# Single-residue changes in a minibinder against a Photorhabdus CdiI domain protein

The target was a CdiI immunity protein domain-containing protein from Photorhabdus.

Target sequence, which may cover only one domain: MELNRLMFAYFNQDYDIISGPELDDVINDYLDTASEAMKRELMGEIESFIQNSEDIEKDFQVLYYSSSFCPKLWNTTALEFLKYVLKKTQDCLDKY

Starting minibinder sequence: QSVPENLEELRPYLSPAMLEDVRRRIERVVRLMREGTPAGAEAAQEEIQAVRRDAFRSLPEDSLDHGLHFRDLWSAAIREGRQ

Predicted structure:
């Protein structure tokens, strides 16, 4: 599951050294290392999560409370973060 | 999980020569982190990025397990160096 890889492998406790200190450093590190197929899988997983979740902020917290990503500490919400990842991933896929 | 244990989990994905190169460079990351200086941490990050470029370029279709093992290895090295 690519969303779990993003949340646990890239938003790990040492993300600032491995990828960099900013939100985009971590997301861009994932996008730079993910295949086209992985990017498409990630987008499908996020779209399904948003569509099927009754309380997305609570559901996201239940799944990812132990990752190093906390929406409040990044001045965002789970929904806004996931929409942002969708947009950045699609922008990568639109490039030839 | 320790640095040696994380290195063993990469064995199925890397040639013996590449695994030995990764081991040597990860030990360098540990030593750089042990310096306890901003310059040491910056050099460690540069080494991690260089290993990622070299190893990931040879493995273009990463699996979930593969990606987690790389990240766990680097995190283990950083934590070992901080102690």
């Amino acid at each position: 599951m690519e969303l779990n890889r993003l949340m646990f492998a890239y938003f790990n406790q040492d993300y600032d050294i491995i990828s960099g200190p900013e939100l985009d450093d971590v997301i861009n590190d994932y996008l730079d290392t993910a295949s086209e197929a992985m990017k498409r899988e990630l987008m499908g997983e996020i779209e399904s999560f948003i569509q099927n979740s009754e309380d997305i902020e609570k559901d996201f917290q239940v799944l990812y409370y132990s990752s190093s990503f906390c929406p409040k500490l990044w001045n965002t919400t789970a929904l806004e973060f996931l929409k942002y990842v969708l947009k950045k991933t699609q922008d990568c896929l639109d490039k030839y | 999980q320790s640095v040696p244990e994380n290195l063993e989990e990469l064995r199925p994905y890397l040639s013996p020569a590449m695994l030995e190169d990764v081991r040597r460079r990860i030990e360098r990351v540990v030593r750089l982190m042990r310096e306890g200086t901003p310059a040491g941490a910056e050099a460690a990050q540069e080494e991690i990025q260089a290993v990622r470029r070299d190893a990931f370029r040879s493995l273009p279709e990463d699996s979930l397990d593969h990606g987690l093992h790389f990240r766990d290895l680097w995190s283990a090295a950083i934590r070992e160096g901080r102690q």

All structures and all shifts in binding described here were computed, and none was tested by experiment.

1. The first candidate carried E61W, in a binder loop, and ranked lower than the starting design, which remained the parent. The glutamate had only grazed target M38. The tryptophan variant could not be placed on the target with confidence, so its contacts offered no explanation.

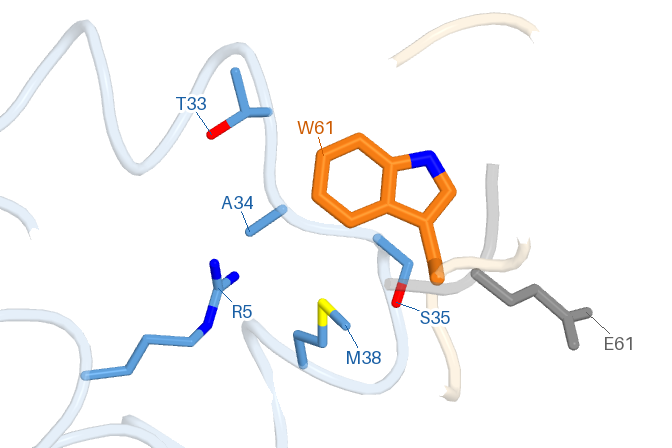
E61W laid onto the parent's pose, with the old side chain in gray, the new one in orange and target residues R5, T33, S35 and M38 in blue. Dashes in these pictures mark polar contacts in a single prediction; the text goes by what most predictions agree on, which may be fewer bonds.

2. With Q49W, in binder helix 3, predicted affinity fell, and the change was dropped. Q49 had formed a hydrogen bond to the backbone of target I18. A bulky indole may have been unable to replace that polar contact, although the candidate's pose was too uncertain to show this.

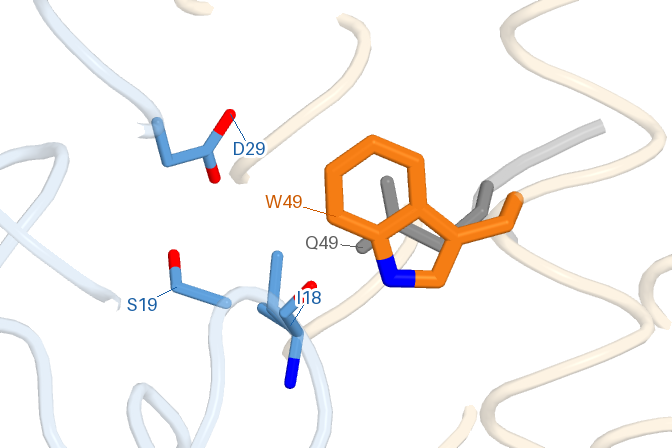
Q49W beside target I18, S19 and D29.

3. G67S, in binder helix 4, came out far ahead in the prediction and became the parent. Glycine had scarcely reached target R5, whereas serine lay against it and formed a hydrogen bond with it. The pose also shifted: binder Q45, R52 and L59 gained packing against target I18, Y10 and M38, respectively. Binder R71 lost its contact with target Y10 and its salt bridge to D29, and binder R82 lost its salt bridge to target D14. The small hydroxyl plausibly anchored the helix at R5, but its contribution could not be separated from the wider rearrangement.

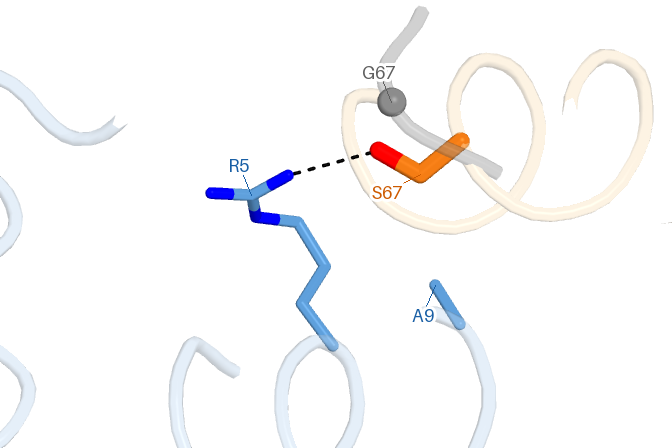
G67S with target R5 and A9.

4. Computed binding went down with S67T, so serine was retained. Threonine preserved the hydrogen bond and packing with target R5 and also reached target A9. Binder E61 and S63 picked up contacts, while binder R52 and L59 parted from target Y10 and M38. The added methyl group may have altered how the helix sat, at a cost that the new contacts did not repay.

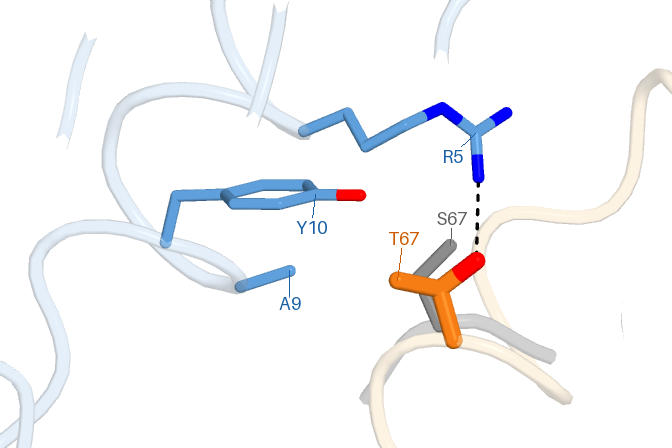
S67T near target R5, A9 and Y10.

5. The helix 3 change R52L caused a steep fall in predicted affinity and was discarded. Arginine had formed a salt bridge with target D29 while resting against Y10 and T33; leucine only brushed target I18 and D29. Binder Q45 and F56 also lost contacts, although binder E61 gained some with target R5 and Y10. This acidic site appeared to need the reach and positive charge that leucine lacks.

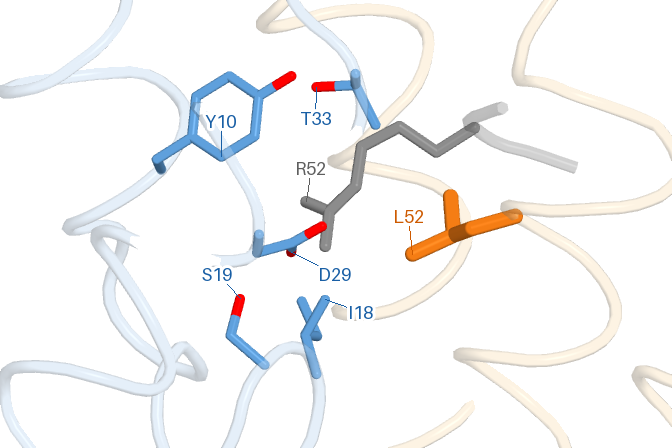
R52L among target Y10, I18, D29 and T33.

6. D62V, in the binder loop, ranked higher and was carried forward alongside G67S. Aspartate had made no lasting contact with the target, but valine settled against target M38. Binder L59 gave up its own contact with M38, and binder R52 lost its packing against target Y10 and T33. A nonpolar side chain probably suited the methionine better than a carboxylate, which is costly to remove from water.

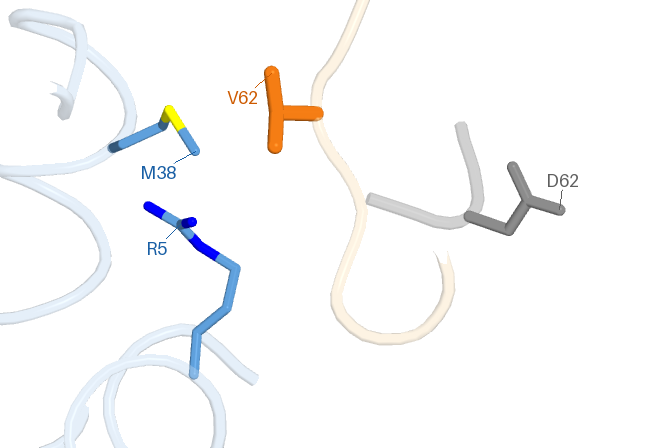
D62V with target R5 and M38, the old binder laid onto the new pose.

7. Q45R, in helix 3, left predicted affinity essentially unchanged and was not adopted. Glutamine had hydrogen-bonded to the backbone of target I17 and lain against I17 and I18. Arginine kept that bond, added another to the backbone of target D16, and contacted I18 and S19. Either long hydrogen-bond donor seemed adequate, with no evident benefit from the extra bond.

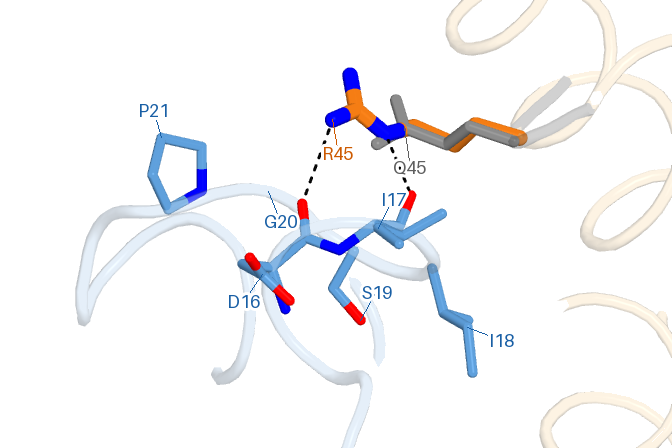
Q45R along the target segment from D16 to P21.

8. The candidate bearing L68Y, in helix 4, ranked about level with the parent, and leucine stayed. Both side chains rested on target F8 and A9, suggesting that this patch had room for a ring but no need of one. Elsewhere, the backbones of binder V62 and S63 gained hydrogen bonds to target R5, while V62 lost contact with target M38.

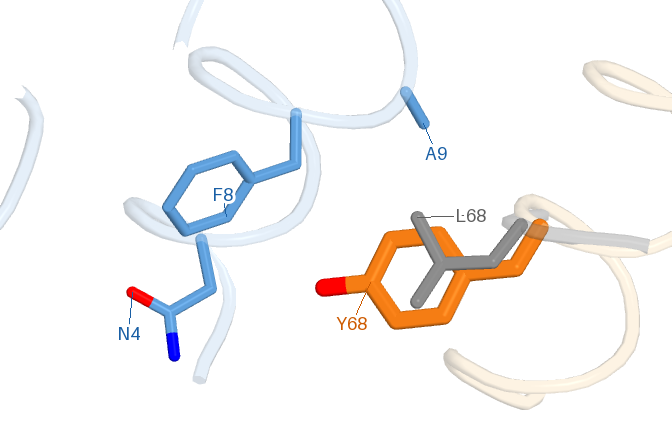
L68Y beside target N4, F8 and A9.

9. Computed binding went up with W74L, in helix 4, and this change joined G67S and D62V in the parent. Leucine contacted target I18, as tryptophan had. The differences lay in helix 3, where binder Q49 gained a hydrogen bond to the backbone of target S19 and packing against D29, and binder R52 returned to target Y10. The smaller side chain may have let the neighboring helix settle more closely while still covering I18.

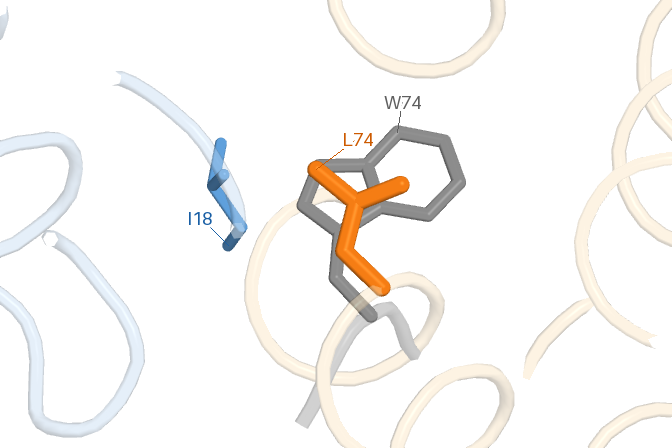
W74L next to target I18.

10. R57Q, in helix 3, was expected neither to help nor to hurt, and the parent was kept. Arginine had made both a salt bridge with target D32 and a hydrogen bond to its backbone; glutamine retained only the latter. The charge pair therefore seemed to add little, as is common where water competes for the charged groups.

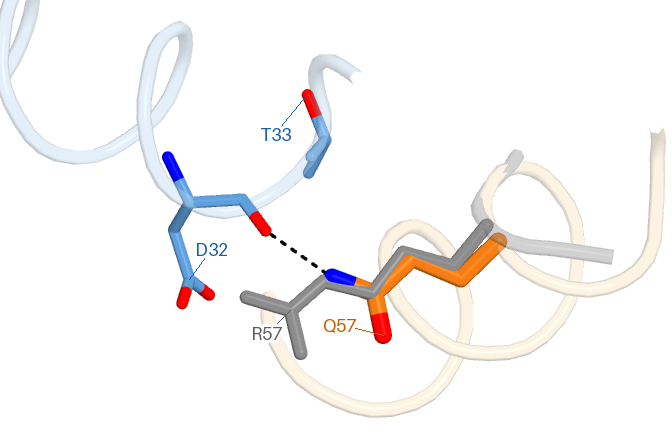
R57Q with target D32 and T33.

11. After S75L, in helix 4, computed binding stayed about where it was, and serine remained. Its hydrogen bond to target D14 gave way to leucine packing against Q13 and D14, and binder R82 formed a salt bridge with the same aspartate. These gains may have roughly offset the missing bond.

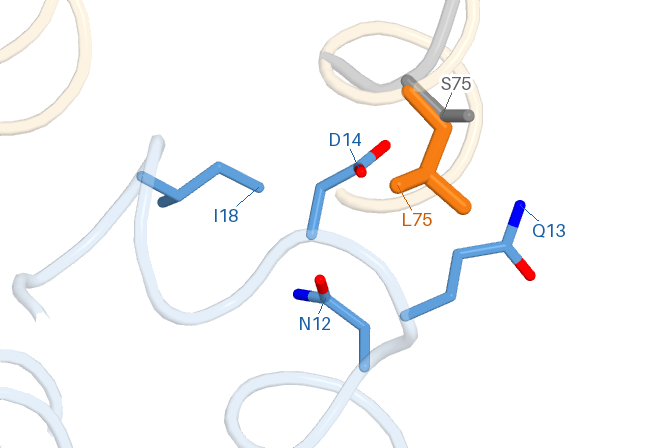
S75L near target N12, Q13, D14 and I18.

12. F56D, in helix 3, came out roughly even in the prediction and was not taken forward. Aspartate lay against target T33, as phenylalanine had. Binder R53 exchanged its salt bridge to target D32 for packing against T33, and the backbones of binder V62 and S63 bonded to target R5. Tolerance of so different a side chain suggested that the ring was dispensable, or that these adjustments compensated for it.

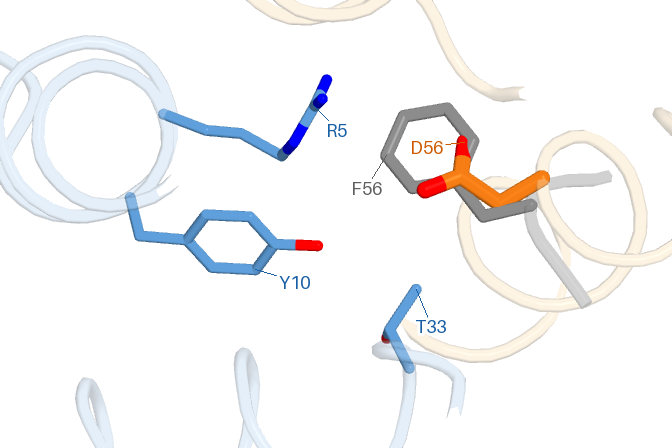
F56D with target R5, Y10 and T33.

13. Predicted affinity fell with Q49G, in helix 3, and glutamine was kept. In the parent, Q49 hydrogen-bonded to the backbone of target I18 and S19 and leaned on D29, whereas glycine held no persistent contact. Glycine also tends to destabilize helices. Together with Q49W, the result suggested a need for a polar side chain of moderate size that could reach the target backbone.

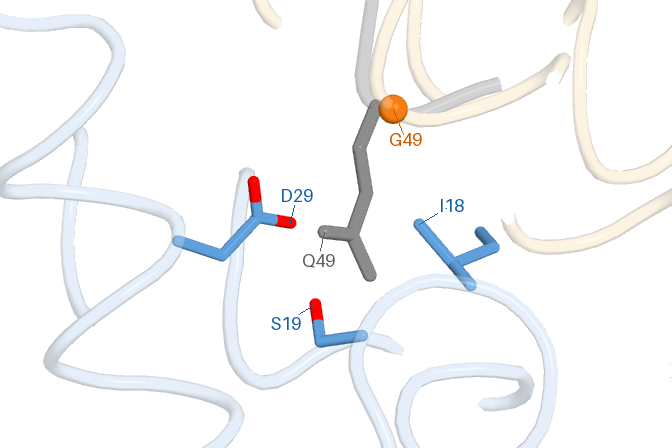
Q49G beside target I18, S19 and D29.

14. Introducing I48F into helix 3 made little difference to the ranking, so the parent stood. Isoleucine and phenylalanine both sat against target I18. Nonpolar contact was preserved, and the larger ring found no additional partner, which may explain why it brought no advantage.

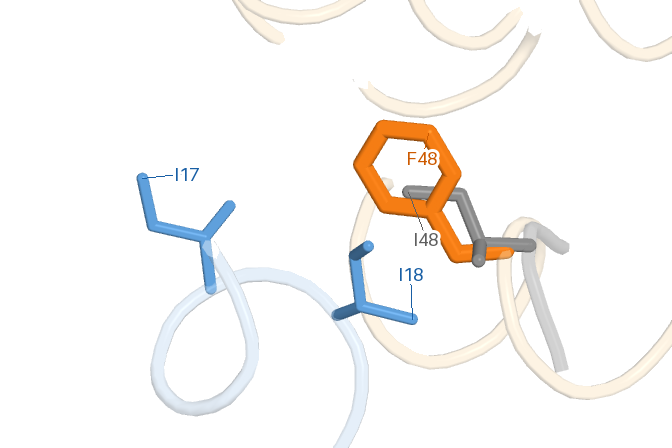
I48F near target I17 and I18.

15. With I78V, in helix 4, predicted affinity held about steady, and isoleucine was retained. It had touched target D14, I17 and I18, while the shorter valine reached only I17. Binder F56 also came away from target T33. The lost contacts apparently mattered little, perhaps in part because other binder residues still covered I18.

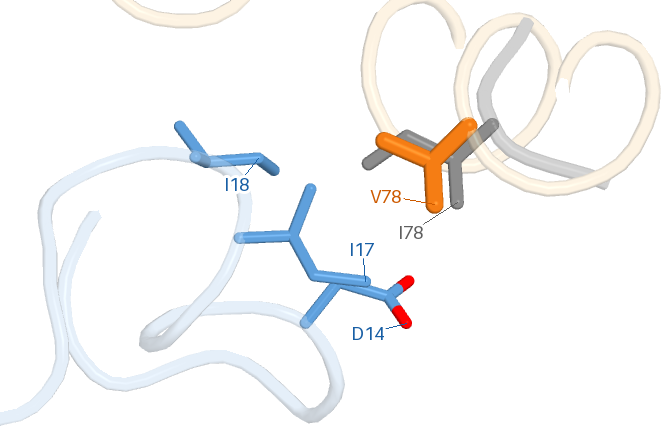
I78V with target D14, I17 and I18.

16. The helix 3 candidate Q45I came out far behind in the prediction and was set aside. Glutamine had bonded to the backbone of target I17 and packed against I18, but isoleucine made only glancing contact with either. Although both target side chains are nonpolar, the important partner here seemed to be the backbone. That reading also fitted Q45R, which had kept the hydrogen bond and held its rank.

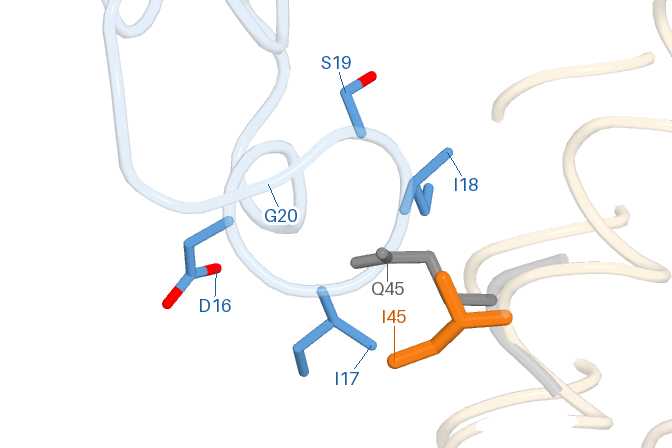
Q45I along the target segment from D16 to G20.

17. V62P, in the binder loop, was expected to hurt binding, and valine stayed. In this parent V62 contacted both target R5 and M38, while proline kept only M38. Binder E61 moved close to the likewise negative target E41, and binder F56 lost its contact with target T33. Proline's restricted backbone may have reshaped the loop, giving up packing and introducing repulsion.

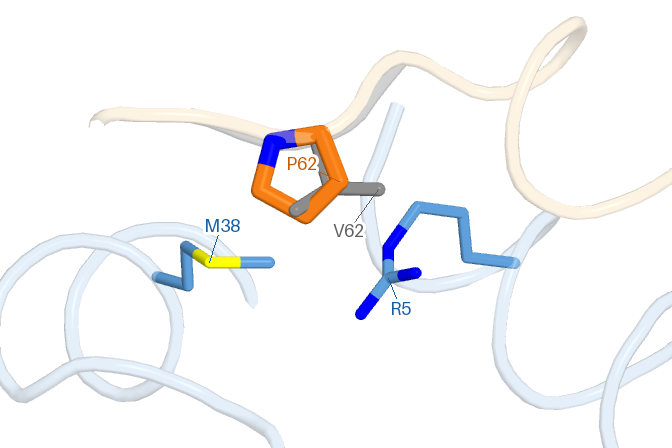
V62P beside target R5 and M38.

The best design of the series combined G67S, D62V and W74L. It ranked far higher than the starting design, and its interface was predicted with confidence.

Final sequence: QSVPENLEELRPYLSPAMLEDVRRRIERVVRLMREGTPAGAEAAQEEIQAVRRDAFRSLPEVSLDHSLHFRDLLSAAIREGRQ

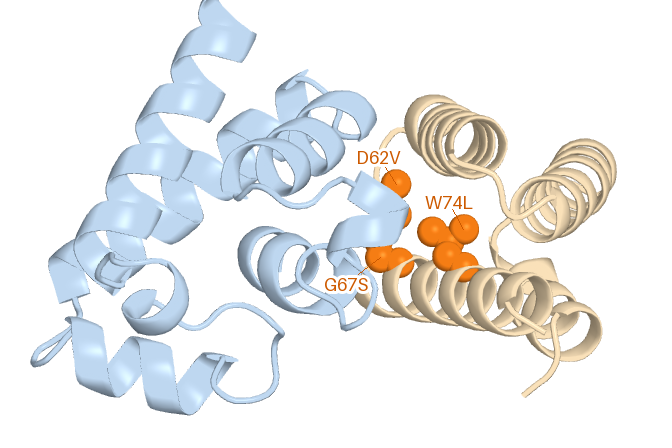
The final complex, with the target in pale blue, the binder in pale orange and the changed side chains V62, S67 and L74 as orange spheres.

Against this target, the predictions favored a binder anchored by polar side chains on helix 3. Binder position 45 called for a long hydrogen-bond donor, glutamine or arginine, directed at the backbone of target I17. Position 49 did best with glutamine, which reached the backbone of target I18 and S19, and position 52 with arginine, paired with target D29. Elsewhere on the binder, the predictions preferred modestly sized residues: serine at 67 to bond with target R5, valine at 62 against target M38, and leucine over tryptophan at 74 against target I18. Binder positions 48, 56, 57, 68, 75 and 78 each tolerated the one alternative tried.

The changes most strongly disfavored were aliphatic replacements at binder positions 45 and 52. The predictions also argued against glycine or tryptophan at 49, tryptophan at 61, proline at 62, and threonine in place of serine at 67. Overall, they favored keeping the polar anchors on the target backbone and D29 and surrounding them with compact packing, while extra bulk alone brought no computed gain.